A binder for this DNA-binding protein from Treponema primitia faces a surface of mixed chemistry. Aromatic and aliphatic side chains lie beside charged ones, so covering the former means also accommodating the latter. The structures and binding effects described here are plausible, but all are computed and none is measured.

Target sequence: MINDAMVQGLKAYIKEHYVLRGDYPLANDFKPYPIDTQKQGIMPSLDKLSSEMGGYIKKRRSSQTFAVLLDKLREEKGLTPAQLYEGAWIDRRLYSKIIGNRYYHPVKNTVIALGLSLKLSMPEMEELLSSAGFVLNNSSIFDLAIMFCLDNKIYDIYDVNVLLLEADQKVLCRE

The starting minibinder, 66 residues long: DKDLSREEKLAILKAMALETKNLFDAGKIKRGYKAFHDFLRFYERNVRGDEDYEPDFNPDDYPADQ

Folding the sequences together gives this model.
Amino acid sequence: MINDAMVQGLKAYIKEHYVLRGDYPLANDFKPYPIDTQKQGIMPSLDKLSSEMGGYIKKRRSSQTFAVLLDKLREEKGLTPAQLYEGAWIDRRLYSKIIGNRYYHPVKNTVIALGLSLKLSMPEMEELLSSAGFVLNNSSIFDLAIMFCLDNKIYDIYDVNVLLLEADQKVLCRE
Amino acid sequence: DKDLSREEKLAILKAMALETKNLFDAGKIKRGYKAFHDFLRFYERNVRGDEDYEPDFNPDDYPADQ
Repeated sequence: MINDAMVQGLKAYIKEHYVLRGDYPLANDFKPYPIDTQKQGIMPSLDKLSSEMGGYIKKRRSSQTFAVLLDKLREEKGLTPAQLYEGAWIDRRLYSKIIGNRYYHPVKNTVIALGLSLKLSMPEMEELLSSAGFVLNNSSIFDLAIMFCLDNKIYDIYDVNVLLLEADQKVLCRE
Repeated sequence: DKDLSREEKLAILKAMALETKNLFDAGKIKRGYKAFHDFLRFYERNVRGDEDYEPDFNPDDYPADQ
């Protein structure tokens, strides 16, 4: 049951960790992917190879690694498929699509709900999100609320959605 | 609905979410999913402003509750 102390704790957590996009140090260290950089004879070949490798890695990671990792985590936590998707408030059809359709790419909220149902630690949740191509980010109040929940072992979707509503954020919802 | 305050909408949403949790905890899976879709309908229409939102709930996807 979420109480006022938890709500205030969430608000304090957001205030402490929130970083405006553009102030994030890694973004300042990267050149934008500039198409206007010096493209000499060698650079077009290197750019093409790098792009093809990046595309190949992302494709393999996002389509097969996520479903395999998800099912592995489910087995490790001792959950049936039904226990997993019911605890995430996700219906059987969506779960079957996630597991069985290699071209289906779940949305971030679905991955988070599944991770909460699995009661993942922060590193486990970050690994699961990464396998689907997502990250948790201090410039997102929604993401900070999720990180707060993980740090405080708040996994019940009811409780998480109450905290999200209190922070004026979208709830963990449909696909 | 338009006349509801933020606090009133939040209270309604909390009550609907609690009902959904209680139904799942009681093993009433079909009714739990119905309650969740009712929660989504209220949220999307009254908080997110998607006034015509209708969740894709099909009761045939779930076994009958006791």

The binder's first helix lies along the target's Trp89, Tyr158, Val162 and Leu165, while its second meets Trp89 and the loop around Val171.

The first design puts isoleucine in place of the binder's Lys14, which rests against the target's Val162 and forms a salt bridge with Glu166. The swap is predicted to be severely damaging. No reliable bound arrangement emerges, probably because isoleucine offers hydrocarbon to Val162 but no charge to Glu166.

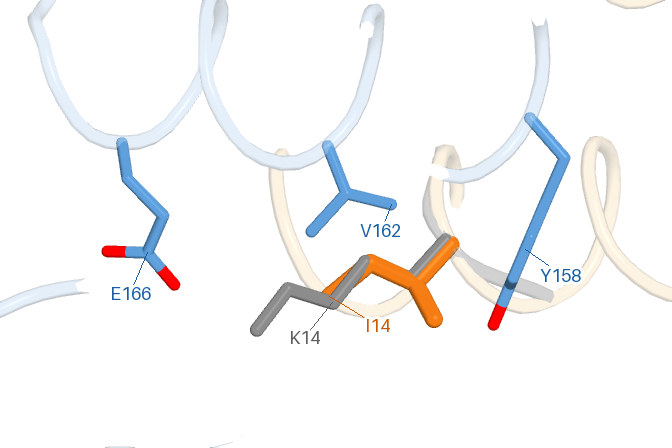
Isoleucine (orange) in place of Lys14 (gray), overlaid on the earlier pose, with the target's Tyr158, Val162 and Glu166 in blue. Only one of the repeated predictions is pictured each time, with dashes for its possible hydrogen bonds; the text follows the consensus of the predictions, so the two can differ.

Next comes methionine in place of the binder's Lys21, which lies against the target's Tyr158 and pairs with Asp156. Heavy damage is predicted, and the binder's placement becomes uncertain. Methionine is long and flexible like lysine, so the missing charge is the likely cause.

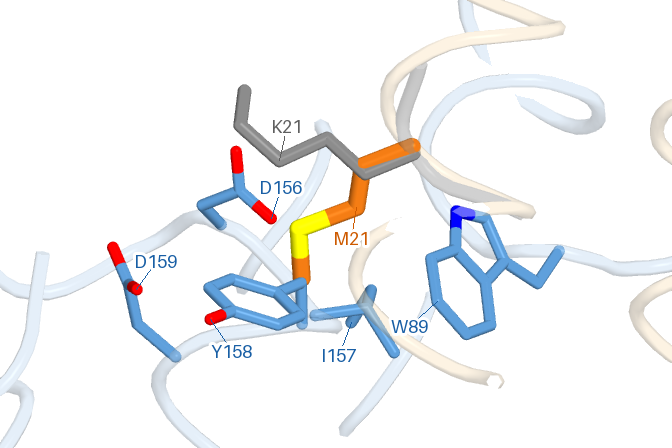
Methionine in place of Lys21, overlaid on the earlier pose near the target's Trp89, Asp156 and Tyr158.

In a binder loop, methionine goes in place of Tyr62, which only grazes the target's Asp91. This is predicted to be damaging, with no dependable model of the complex. So faint a contact does not explain the loss.

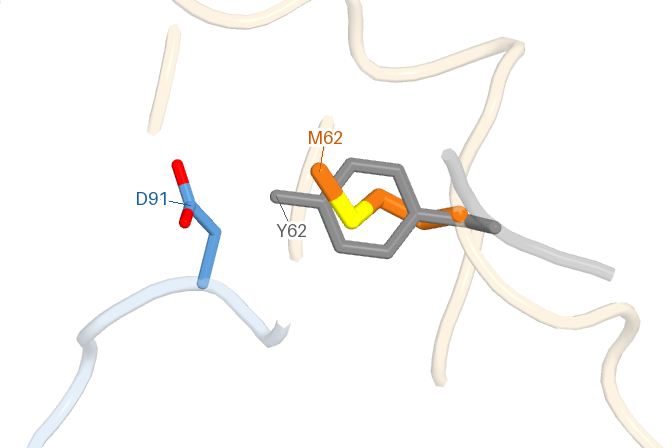
Methionine in place of Tyr62, beside the target's Asp91.

Leucine in place of Lys14 again alters the binder's contact with the target's Val162 and Glu166. The prediction is severe damage, without a settled binding mode. Two differently branched hydrocarbons fare alike, which points to the lost salt bridge more than to shape.

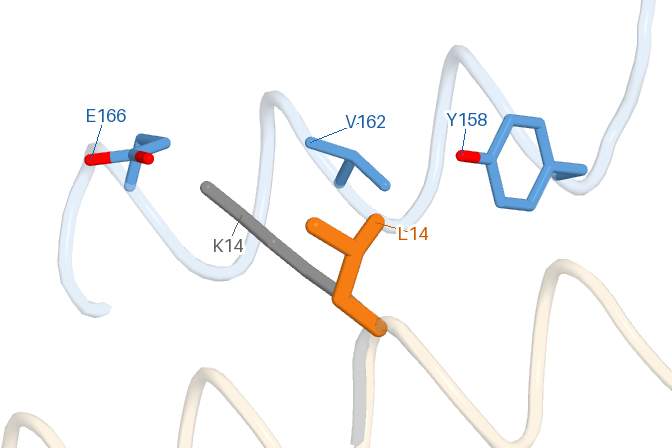
Leucine in place of Lys14, overlaid on the earlier pose near the target's Val162 and Glu166.

Another design has alanine in place of the binder's Tyr43, a second-helix residue that covers the target's Leu165 and Val171 and hydrogen-bonds to the Val171 backbone. It is predicted to be damaging. The complex is poorly defined, perhaps because a methyl group cannot cover the surface that the ring did.

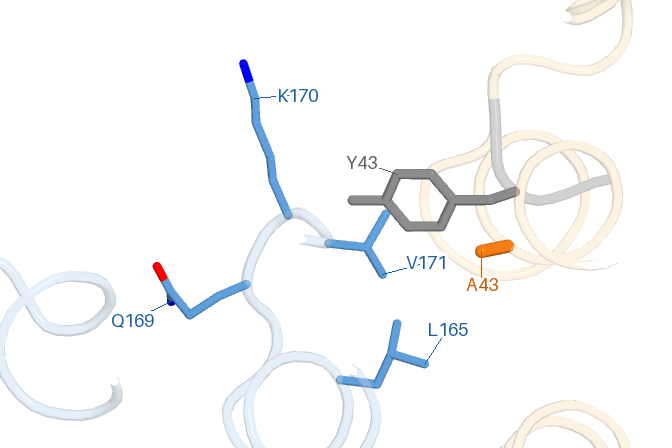
Alanine in place of Tyr43, near the target's Leu165, Lys170 and Val171.

Four binder swaps then come together: isoleucine in place of Arg6, phenylalanine of Leu10, proline of Phe36 and tyrosine of Phe39. The old residues meet the target's Asp168 (through a salt bridge), Leu165, Trp89 and Val171, respectively. The set is predicted to be highly damaging and yields no trustworthy pose. A helix-disrupting proline and a lost ion pair are both suspects, but their effects cannot be separated.

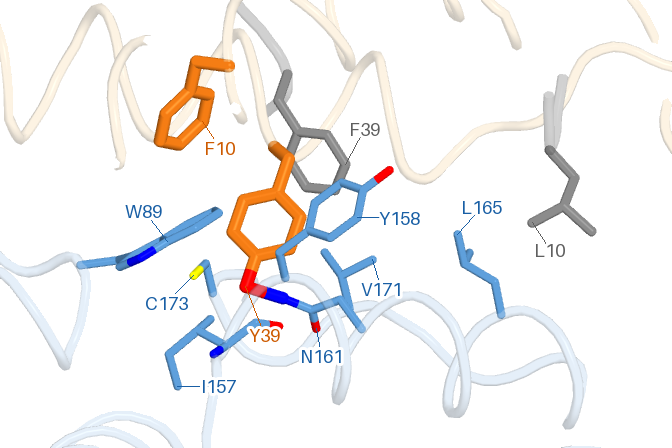
Tyrosine in place of Phe39 and phenylalanine in place of Leu10, near the target's Trp89, Leu165 and Val171.

Near the binder's amino terminus, asparagine goes in place of Asp3, which has no lasting contact with the target. The swap is predicted to be advantageous, and this becomes the best design so far. Asn3 also stays clear of the target, so contacts do not account for the gain.

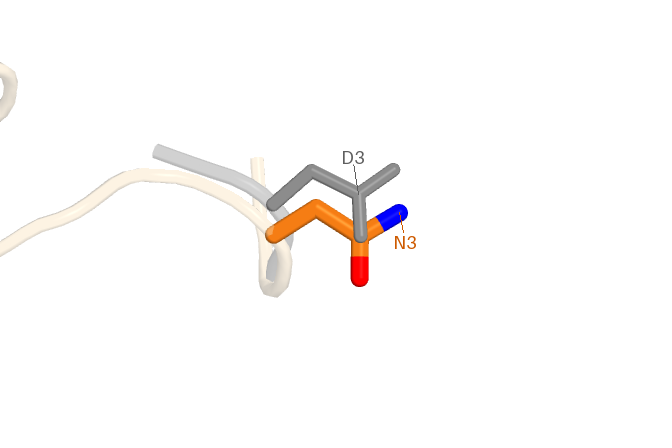
Asparagine in place of Asp3, with no target residue close enough to show.

With Asn3 retained, the next design has valine in place of Ala17, glutamate of Phe36, isoleucine of Phe39 and isoleucine of Tyr53. Ala17 touches the target's Tyr158, Phe36 its Trp89, and Phe39 its Leu165 and Val171, while Tyr53 has no steady partner. Severe damage is predicted. The binder sits differently: Val17 still meets Tyr158, Glu36 touches Trp89 and hydrogen-bonds to Tyr158, Ile39 moves to Trp89, and Ile53 remains free. Losing two rings and bringing a charge to a nonpolar patch may be responsible, though no swap is isolated.

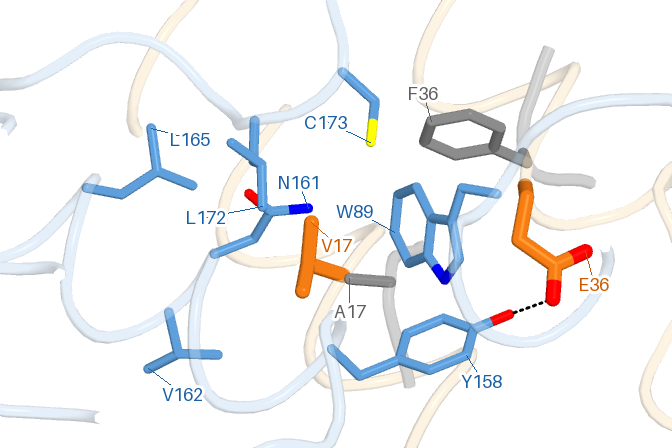
Glutamate in place of Phe36 and valine in place of Ala17, near the target's Trp89, Tyr158 and Leu165.

Leucine in place of the binder's Ala17 changes only that small contact with the target's Tyr158. It is predicted to be advantageous and joins Asn3 in the best design so far. Leu17 reaches Trp89 and Asn161 as well as Tyr158, although the binder's Tyr43 loses touch with Val171. Leucine suits a helix and probably fills space that alanine leaves empty between the target's rings.

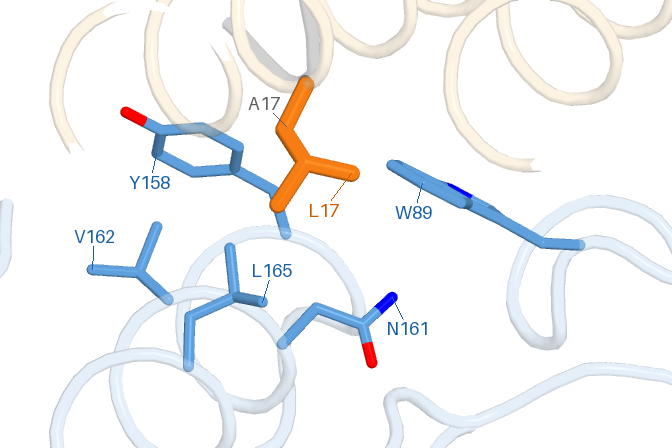
Leucine in place of Ala17, among the target's Trp89, Tyr158 and Asn161.

Asparagine then goes in place of the binder's Asp56, a loop residue that pairs with the target's Arg93 at the start but has no steady partner by now. The swap is predicted to be tolerated, with no real change, and is not kept. Asn56 is equally unengaged, suggesting that the charge matters little here.

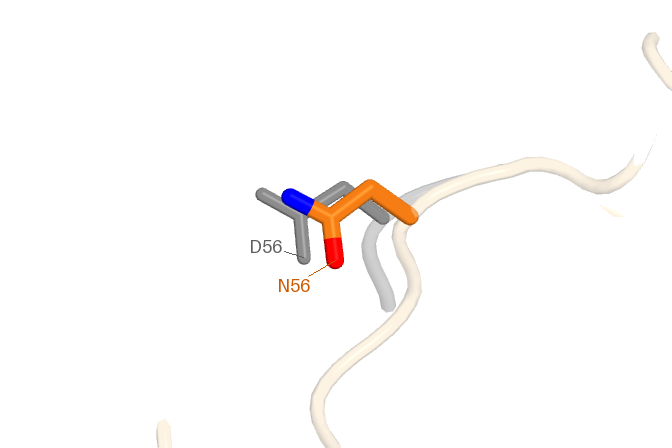
Asparagine in place of Asp56, with no target residue close enough to show.

Leucine in place of the binder's Phe24 alters a contact with the target's Trp89. The predicted effect is neutral, and the best design so far stands. Leu24 also lies against Trp89, so nonpolar bulk seems sufficient without a ring.

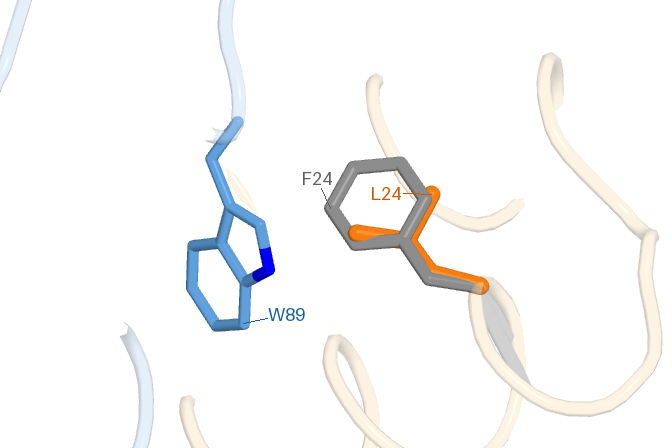
Leucine in place of Phe24, beside the target's Trp89.

The following design combines asparagine in place of Lys14, valine of Phe24, tryptophan of Phe36 and phenylalanine of Leu40. Lys14 meets the target's Val162 and Glu166, Phe24 its Trp89, Phe36 its Trp89 and Cys173, and Leu40 its Cys173. Together the swaps are predicted to be very damaging, leaving no credible complex. The loss of Lys14 fits the earlier results, but crowding near Cys173 could also contribute.

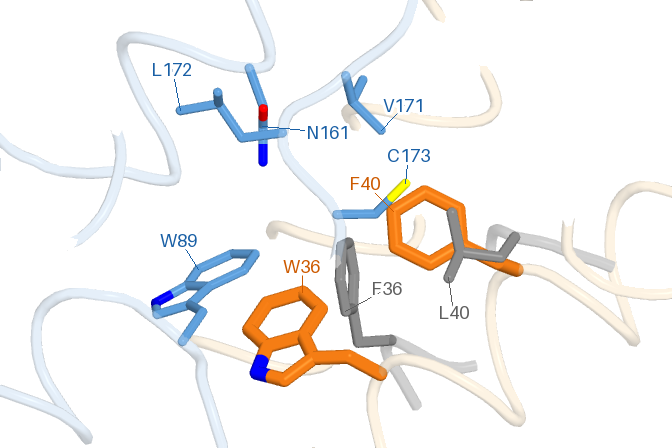
Tryptophan in place of Phe36 and phenylalanine in place of Leu40, overlaid on the earlier pose near the target's Trp89 and Cys173.

Another combination puts leucine in place of Phe24, tyrosine of Phe42, phenylalanine of Tyr43 and asparagine of Asp56. Phe24 touches the target's Trp89, and Tyr43 now lies against its Leu165 and Lys170, hydrogen-bonding to the Gln169 backbone. The other two have no steady partners. An advantage is predicted, and all four swaps enter the best design so far.

Leu24 and Phe43 preserve the packing, Tyr42 stays off the target, and Asn56 brushes Glu175. Elsewhere, the binder's Lys14 packs against Glu166, Lys21 reaches Trp89, and Arg48 approaches the like-charged Lys170. The hydroxyl at position 43 appears dispensable. Leu24 and Asn56 are each neutral alone, so the gain may come from position 42, position 43 or the combination.

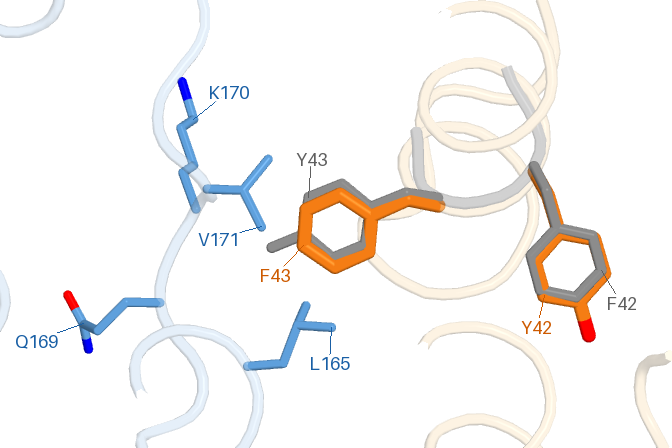
Phenylalanine in place of Tyr43 and tyrosine in place of Phe42, near the target's Leu165, Gln169 and Lys170.

Tryptophan in place of the binder's Arg48 removes a positive side chain lying against the target's Lys170. This is predicted to be tolerated without gain, and is set aside. Trp48 covers Gln169 and Lys170, the binder's Phe43 touches Val171, and its Glu44 pairs with Lys170. These added contacts apparently count for little overall.

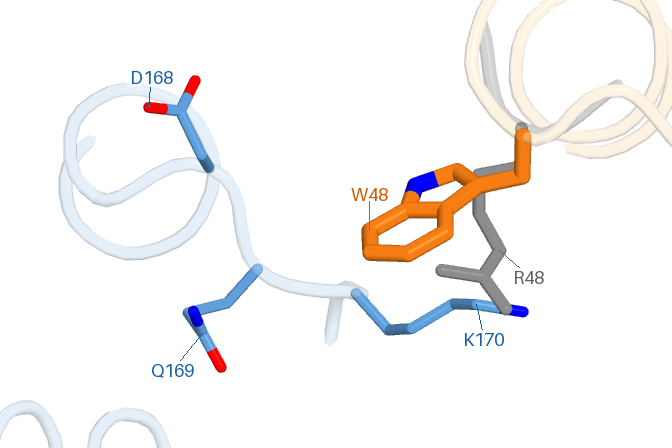
Tryptophan in place of Arg48, near the target's Gln169 and Lys170.

Glutamine in place of Arg48 offers the same target lysine a smaller, uncharged neighbor. Essentially no change is predicted, so arginine stays. Gln48 only skims Lys170, and both results suggest that the repulsion here is weak.

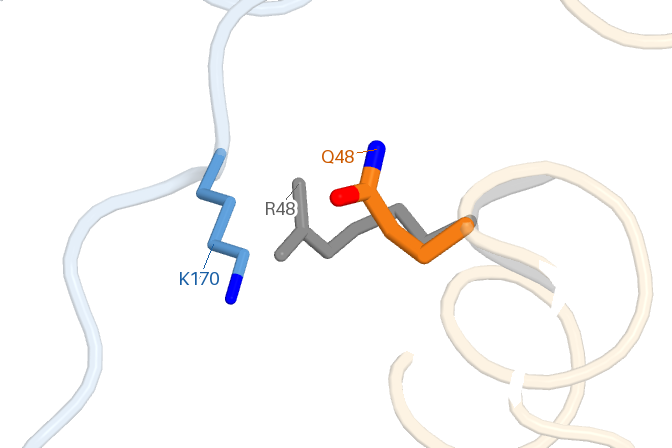
Glutamine in place of Arg48, beside the target's Lys170.

A further design has tyrosine in place of Leu17, methionine of Leu40, leucine of Phe43 and lysine of Tyr62. Leu17 sits among the target's Trp89, Tyr158, Asn161 and Leu165, while Leu40 touches Cys173, Phe43 meets Leu165 and Lys170, and Tyr62 rests on Asp91. The set is predicted to be severely damaging, and no convincing pose remains. Tyrosine may overfill the space at position 17, but any of the swaps could contribute.

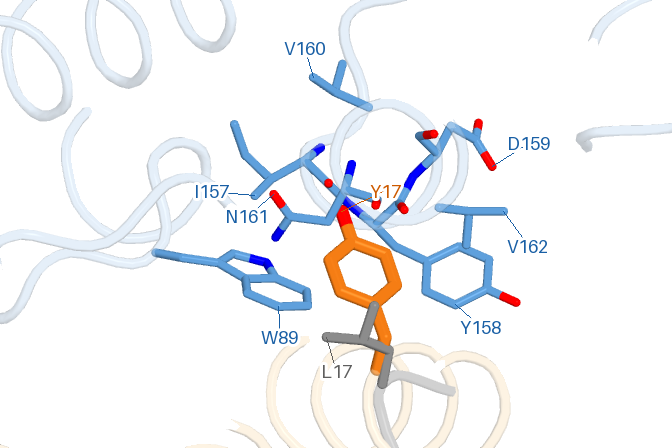
Tyrosine in place of Leu17, overlaid on the earlier pose near the target's Trp89, Tyr158 and Asn161.

The best design overall carries Asn3, Leu17, Leu24, Tyr42, Phe43 and Asn56. It is predicted to be far better than the start, with a confidently modelled interface.

Its sequence: DKNLSREEKLAILKAMLLETKNLLDAGKIKRGYKAFHDFLRYFERNVRGDEDYEPNFNPDDYPADQ

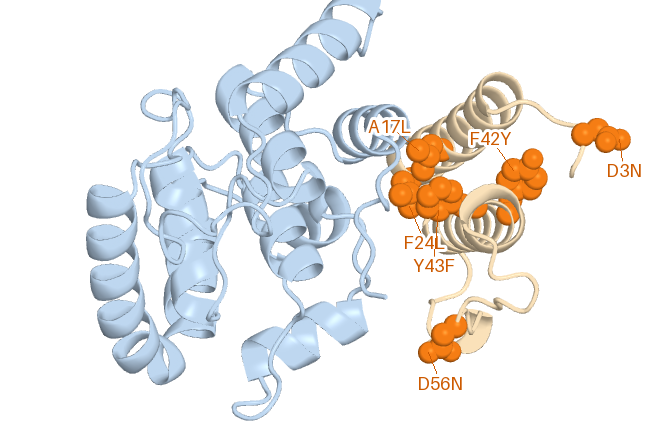
The final complex, with the target pale blue, the binder pale orange and the changed side chains as orange spheres.

Against this target, the predictions favor a nonpolar center bordered by matched charges. Binder position 17 does best with leucine between the target's Trp89 and Tyr158, position 24 accepts leucine or phenylalanine against Trp89, and position 43 suits an aromatic ring over Leu165. The binder's Leu10, Leu13, Tyr33, Phe36, Phe39 and Leu40 complete the modelled packing, though none is tested alone. Lysines at 14 and 21 are favored opposite the target's Glu166 and Asp156, while positions 48 and 56 are permissive. The predictions argue against making either lysine nonpolar, trimming position 43 to alanine or putting methionine at 62, and, less conclusively, against proline or a charge at 36.